The target is the thiosulfate sulfurtransferase GlpE from a gammaproteobacterium, a small enzyme of the rhodanese family.

Target sequence: MNFTRISVEEAAELIRENPGTVQIADIRDDESFETRHIDSAVHLHNSNLPEFLEQGNLEEPLLVYCYHGNMSQSAAAFFAEQGFKQAFSIDGGFEAWELLKQQA

The binder is a helical miniprotein of 85 residues, with the starting sequence: PVRNEEAIRRLRELLEKFKEANRRDDPVDEEDMREARRLLEEILDEEDLRELARRYGSPRNVDKTISFLFKMYPGAIEEFIEELE

Predicted complex (target, then binder):
Amino acid sequence: MNFTRISVEEAAELIRENPGTVQIADIRDDESFETRHIDSAVHLHNSNLPEFLEQGNLEEPLLVYCYHGNMSQSAAAFFAEQGFKQAFSIDGGFEAWELLKQQA
Amino acid sequence: PVRNEEAIRRLRELLEKFKEANRRDDPVDEEDMREARRLLEEILDEEDLRELARRYGSPRNVDKTISFLFKMYPGAIEEFIEELE
């Protein structure tokens, strides 16, 4: 049941190195997701969480992020307990991700 | 019966507190979570608790699924209770 904390720079590199295989879960509210989110992120919410757990690829990386990186640690730990072998929580959340994108 | 309504009211107050913690990206208070779990058990029997866990997580570990819901999706618990009312 272990998860790993990952920086936004490391997350961006993981996505770049594993195109099409890295799973990205956004656990923020509907409005936040609709306004802006990480490309290819799946918005996890009450109604699709069961499907995500059944259909997710347990062998491939799962990046979980929230607003600032705190809630996503609990979520990543939960997903690791459900069998995801490489569950990551993005430090700083979407806020840090946006700052990284502004610098690029 | 009558105790159920009071338990639901108190649980909803805690669920709102958890939603506020989520908005601030703060950890949920452990004592509040223990009280919320106690209240939930007053409202739901074992079959309901397993169904809640099955729907939103893993029925193999009800406790971890419920704790996850309190922390991340307290609205799912509120919706589940409303379906039973």
């Amino acid at each position: 049941m272990n998860f790993t904390r990952i920086s936004v720079e490391e997350a961006a590199e993981l996505i770049r190195e594993n195109p099409g295989t890295v799973q990205i879960a956004d656990i923020r509210d509907d409005e936040s997701f609709e306004t802006r989110h990480i490309d290819s992120a799946v918005h996890l919410h009450n109604s699709n969480l069961p499907e995500f757990l059944e259909q997710g690829n347990l062998e491939e990386p799962l990046l979980v992020y929230c607003y600032h990186g705190n809630m996503s640690q609990s979520a990543a730990a939960f997903f690791a307990e459900q069998g995801f072998k490489q569950a990551f929580s993005i430090d700083g959340g979407f806020e840090a991700w946006e700052l990284l994108k502004q610098q690029a | 019966p009558v105790r159920n309504e009071e338990a639901i009211r108190r649980l909803r107050e805690l669920l709102e507190k958890f939603k506020e913690a989520n908005r601030r990206d703060d950890p949920v208070d452990e004592e509040d979570m223990r009280e919320a779990r106690r209240l939930l058990e007053e409202i739901l029997d074992e079959e309901d608790l397993r169904e809640l866990a099955r729907r939103y997580g893993s029925p193999r570990n009800v406790d971890k699924t419920i704790s996850f819901l309190f922390k991340m999706y307290p609205g799912a618990i509120e919706e589940f209770i409303e379906e039973l009312e």

The target site combines a hydrophobic patch (I27, L44, L49, M71, A75 and F78) with polar groups from N46, E81 and the backbone between H68 and M71. Initially, binder F68, M72 and Y73 cover the patch, D25 hydrogen-bonds to that backbone, and K64 pairs with target E81. All structures and effects on binding come from a structure prediction model and its scoring of the interface, not from measurement. Each mutant is compared with the parent sequence, the best design up to that point, and mutated positions always belong to the binder.

The first mutant changes R to M at position 55, in helix 3, where arginine only grazes target P50. Predicted affinity is essentially unchanged. Methionine is just as peripheral, although binder Y56 gains contact with target L49.

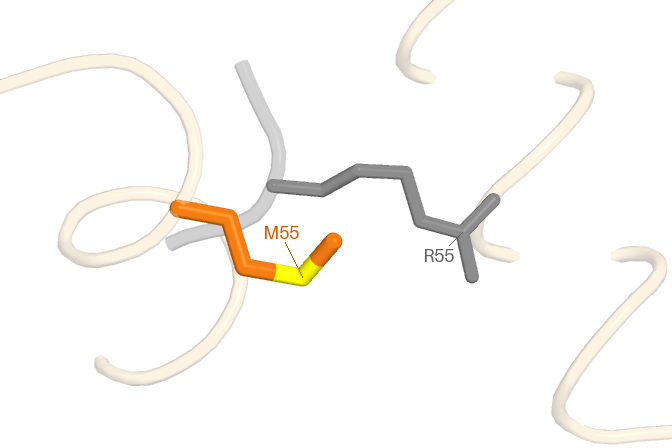
R to M at position 55, with the old side chain gray and the new one orange; target residues, blue in other close-ups, are too distant to appear. Dashes in these pictures mark polar contacts in a single prediction; some don't hold up in repeat predictions, and the text doesn't count them.

In helix 4, F to G at position 68 removes a ring lying against target L49, A75 and F78. The mutation is predicted to be harmless. Glycine hardly reaches F78, but the surrounding contacts shift, perhaps in compensation: binder M72 leaves target I27 and M71 for F78, binder K71 meets target S74, and the backbone of binder S58 hydrogen-bonds to target Q82.

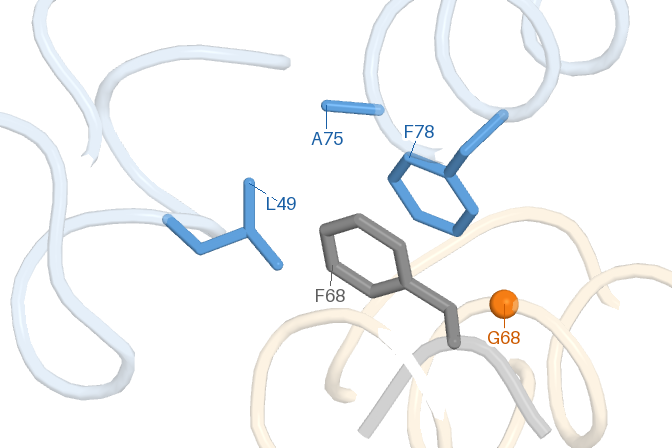
F to G at position 68, with target L49, A75 and F78.

E to V at position 79 replaces a helix 5 glutamate that skims target N46. The score is about level with the parent's, and valine makes an equally faint contact.

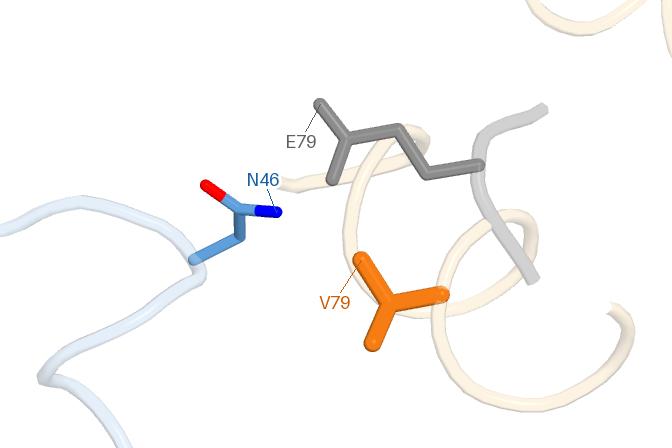
E to V at position 79, with target N46.

F to R at position 68 exchanges the ring on target L49, A75 and F78 for a charged side chain. This mutant is less likely to bind, by the model, which cannot place it reliably. Since glycine is tolerated, the likely cause is the cost of burying a charge, more than the loss of the ring.

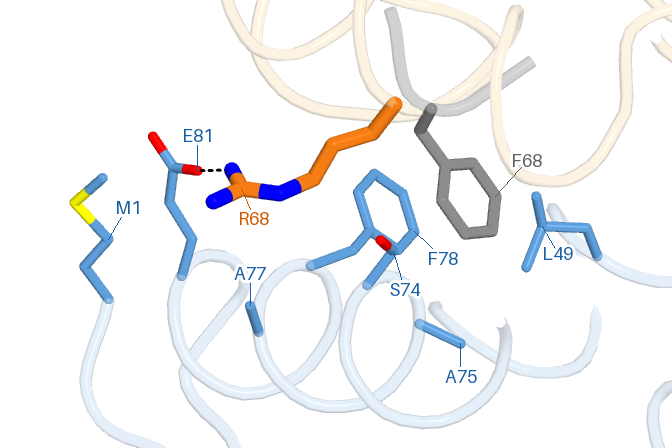
F to R at position 68, with target residues including L49, A75, F78 and E81.

The next mutant combines R to E at position 24, in helix 1, with L to P at position 44, in a loop; neither original residue consistently touches the target. Predicted affinity holds steady. Both replacements also stay off the interface, while binder D25 gains a hydrogen bond to target H68 and binder Y73 loses its packing against target L44.

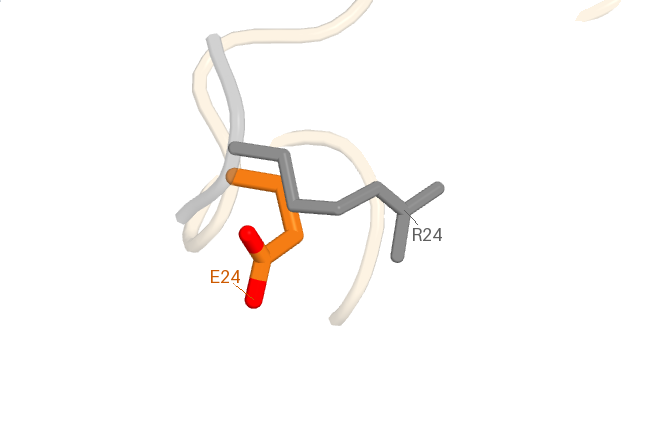
R to E at position 24, with no target residue near enough to draw.

D to Y at position 25 and G to V at position 57 alter two loops. The aspartate hydrogen-bonds to the backbone of target H68, G69 and M71, while the glycine brushes target L53 and F78. The pair is predicted to be harmful, and no dependable binding mode emerges. Tyrosine probably cannot reproduce the compact carboxylate's hydrogen bonds, though valine may also strain its loop.

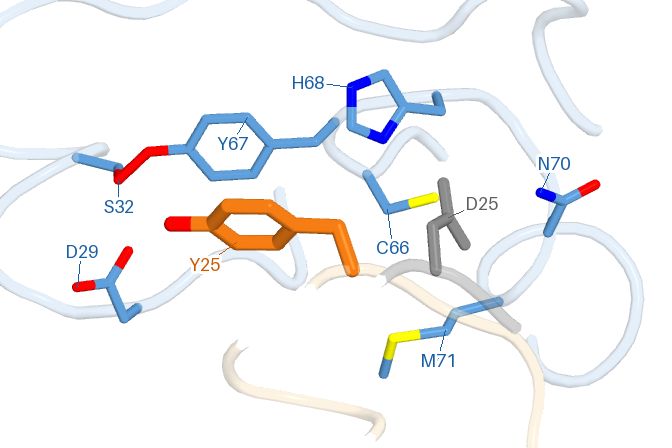
D to Y at position 25, with target residues including Y67, H68, N70 and M71.

M to I at position 72 alters a helix 4 residue resting on target I27 and M71. Predicted affinity rises sharply, and this mutant becomes the parent sequence. Isoleucine keeps both contacts and adds target A75, while binder Y56 and T65 engage target L49 and F78, respectively. The branched, less flexible side chain plausibly seats the helix more snugly.

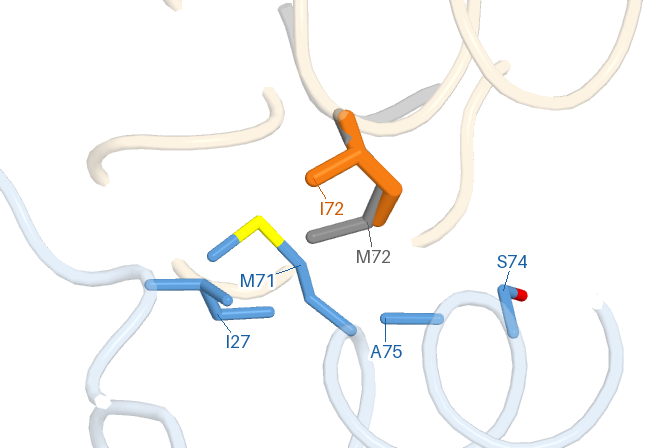
M to I at position 72, with target I27, M71, S74 and A75.

Y to M at position 73 replaces a loop tyrosine that touches target L44, H45 and L49 and hydrogen-bonds to the L44 backbone. The model finds little difference, so the parent stands. Methionine retains the packing and, along with binder Y56, reaches target N46, possibly offsetting the lost bond.

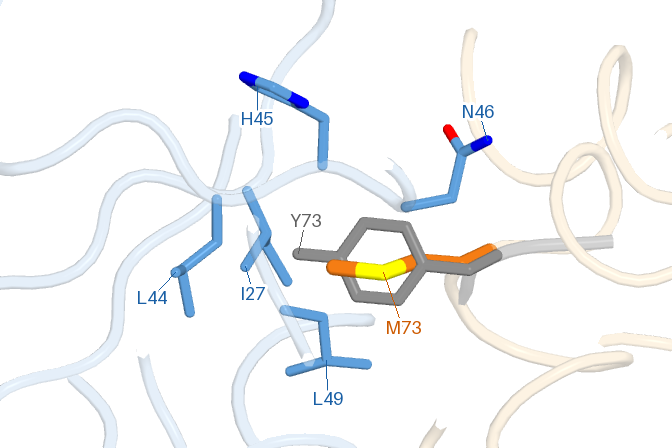
Y to M at position 73, with target I27, L44, H45, N46 and L49.

F to W at position 68 and I to W at position 72 enlarge residues that together cover target I27, L49, M71, A75 and F78. The mutant is far inferior by the score. Its placement is uncertain, which suggests that two indole rings one helical turn apart overfill the site, though neither can be blamed individually.

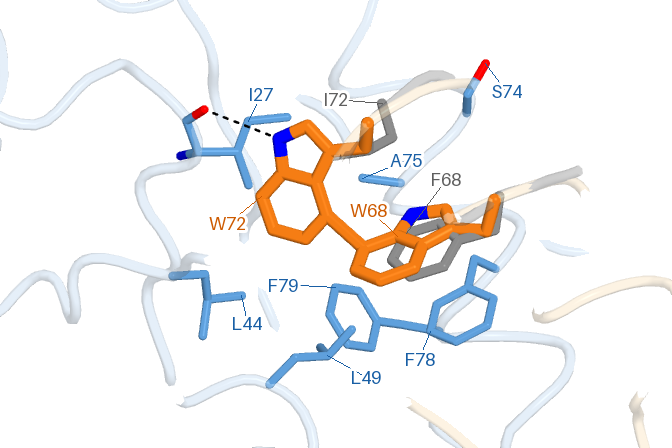
I to W at position 72 and F to W at position 68, with target residues including I27, L49, A75 and F78.

F to Y at position 68 adds a hydroxyl to the ring facing target L49, A75 and F78. Predicted affinity falls. Tyrosine keeps those neighbours, but binder Y56 leaves target L49 and P50 for N46, and binder T65 loses target F78. The hydroxyl may be awkward to accommodate in such nonpolar surroundings.

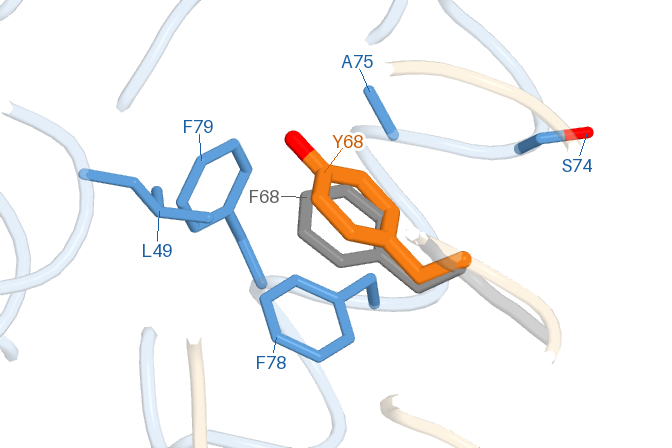
F to Y at position 68, with target L49, S74, A75, F78 and F79.

In helix 5, A to G at position 76 removes a methyl group that meets target N46. This mutant is predicted to bind more weakly. Glycine scarcely reaches N46, and binder Y56 and T65 again lose their hydrophobic contacts. With Y73 present, the methyl may help maintain the local packing.

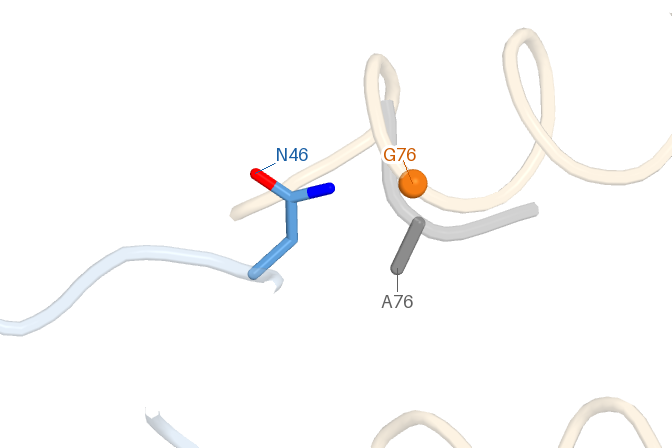
A to G at position 76, with target N46.

K to R at position 71 conserves a helix 4 charge in glancing contact with target S74. The mutation is predicted to be harmless. Arginine engages S74 no more closely than lysine does.

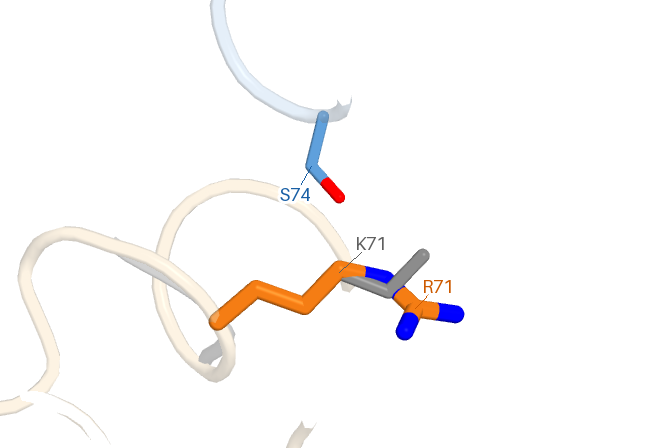
K to R at position 71, with target S74.

T to F at position 65 enlarges a helix 4 residue that leans on target F78. The result is inferior by the score. Phenylalanine reaches target L49 as well as F78, but binder Y56 loses target L49 and P50, suggesting that the two binder rings compete for space.

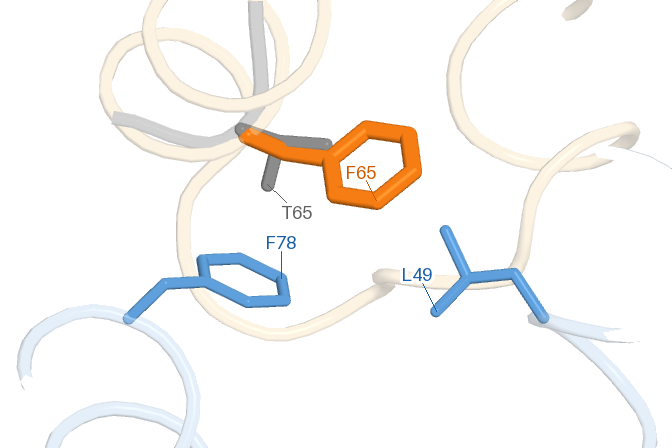
T to F at position 65, with target L49 and F78.

Y to M at position 73 is now paired with A to G at position 76, replacing the tyrosine on target L44, H45 and L49 and the alanine on target N46. The mutant is predicted to bind more tightly, and both mutations are carried forward. Binder M73 and Y56 reach N46, G76 hardly does, and binder T65 loses target F78. Separately, these mutations are predicted to be harmless and harmful, respectively, so the gain depends on their combination. Glycine may leave room that flexible methionine can use, although the contacts do not establish this.

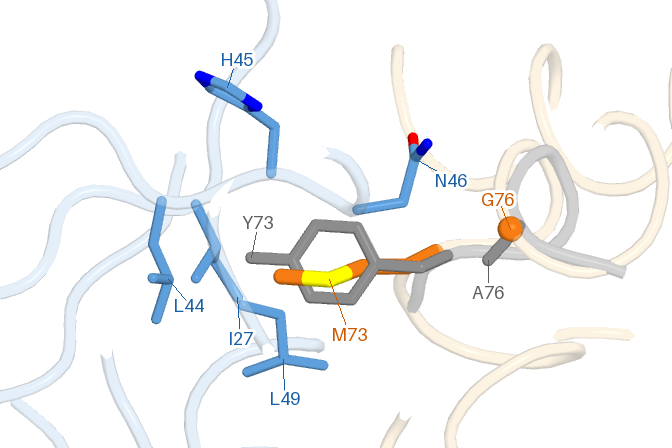
Y to M at position 73 and A to G at position 76, with target I27, L44, H45, N46 and L49.

Another mutant joins I to L at position 72 with E to M at position 79. In the current parent, the isoleucine contacts target M71 and A75, and the glutamate hydrogen-bonds to target N46. Predicted affinity falls steeply. Leucine keeps both contacts and adds target S74, whereas methionine loses the hydrogen bond. The altered branching, the missing bond or both could be responsible; the earlier tolerance of valine at position 79 comes from a parent lacking that bond.

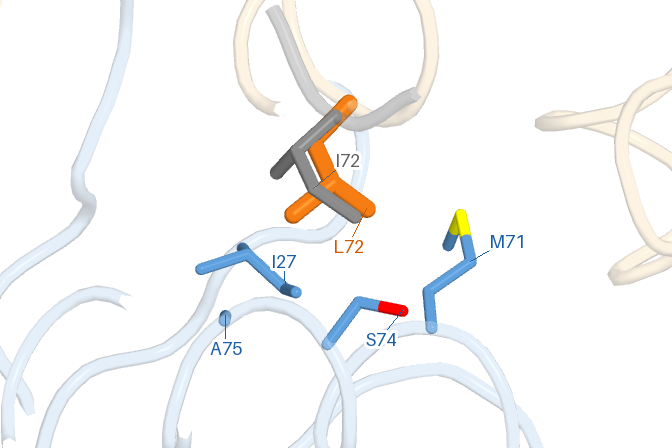
I to L at position 72, with target I27, M71, S74 and A75.

D to E at position 26 lengthens a loop residue with no persistent target contact. By the model, binding is about as likely as before. Glutamate preserves the charge and likewise stays clear of the target.

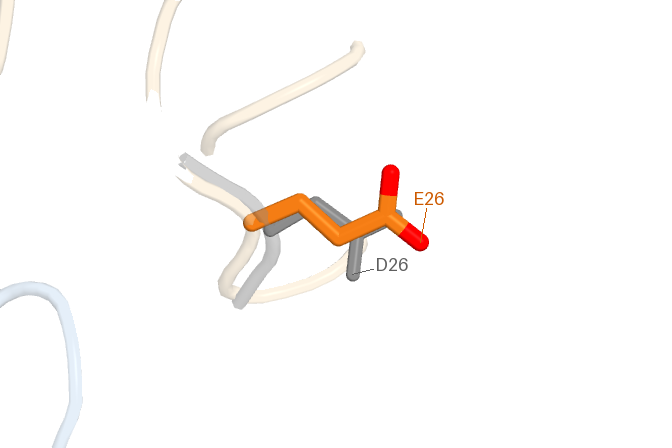
D to E at position 26, with no target residue near enough to draw.

N to Q at position 22, in helix 1, accompanies K to M at position 64, in helix 4. The asparagine touches target M71, and the lysine forms a salt bridge with target E81. Together the mutations are predicted to be harmless, and the parent is retained. Glutamine adds a hydrogen bond to the backbone of target I27, and methionine lies against target F78 and E81, perhaps balancing the lost salt bridge.

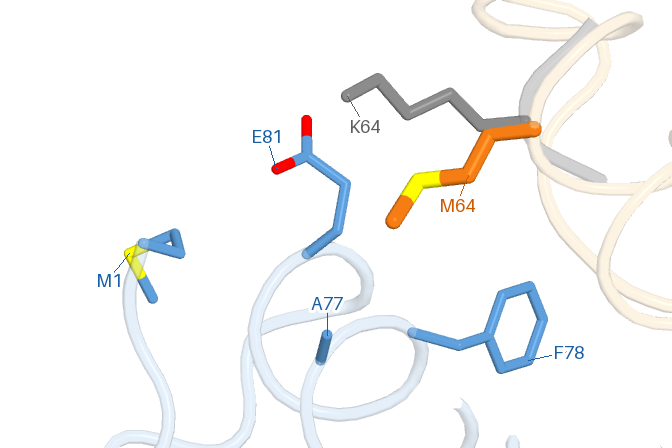
K to M at position 64, with target M1, A77, F78 and E81.

V to P at position 28 changes a loop residue that makes no lasting contact with the target. The mutation is predicted to be helpful and is kept. Proline itself only grazes target M71, but binder P27 and K71 now meet that residue as binder N22 leaves it, and binder I72 regains target I27. Proline's restricted backbone may hold the loop in a shape that suits the site.

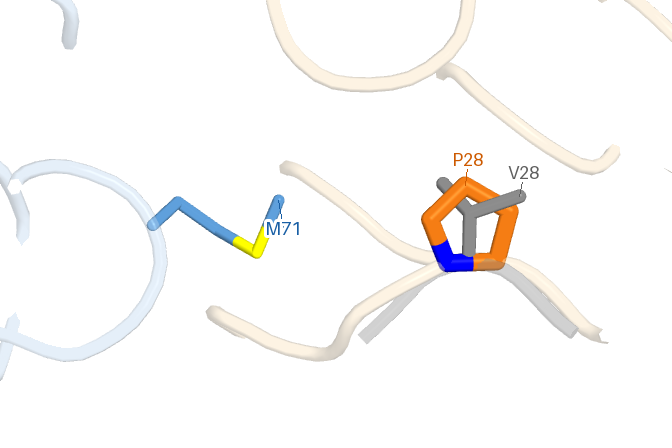
V to P at position 28, with target M71.

The best design of the series carries P28, I72, M73 and G76. It is far superior to the start by the score, and its interface is modelled with confidence.

Final sequence: PVRNEEAIRRLRELLEKFKEANRRDDPPDEEDMREARRLLEEILDEEDLRELARRYGSPRNVDKTISFLFKIMPGGIEEFIEELE

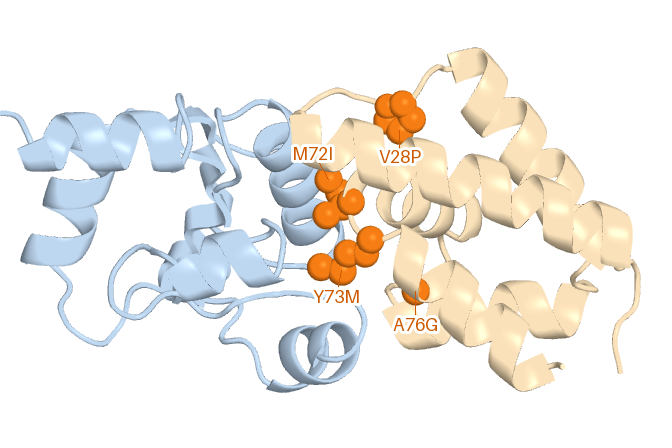
The final complex, with the target pale blue, the binder pale orange and side chains that differ from the start as orange spheres.

Against this target, the predictions favor a closely fitted hydrophobic centre with polar contacts around it. Isoleucine at binder position 72, against target I27, M71 and A75, is the clearest preference. Binder F68 and Y56 cover the surface around target L49, and M73 and G76 are favored as a pair beside target N46. At the edges, binder D25 hydrogen-bonds to the target backbone from H68 to M71, binder E79 bonds to target N46, and P28 appears to organize the binder loop beside target M71. The salt bridge from binder K64 to target E81 seems replaceable, at least alongside Q22.

The predictions disfavor arginine or tyrosine at position 68, a large ring at 65, paired tryptophans at 68 and 72, and glycine at 76 while tyrosine occupies 73. They also argue for keeping D25, I72 and E79, although the penalties for replacing these come only from double mutants. Within the hydrophobic patch, fit appears to matter more to predicted affinity than added bulk.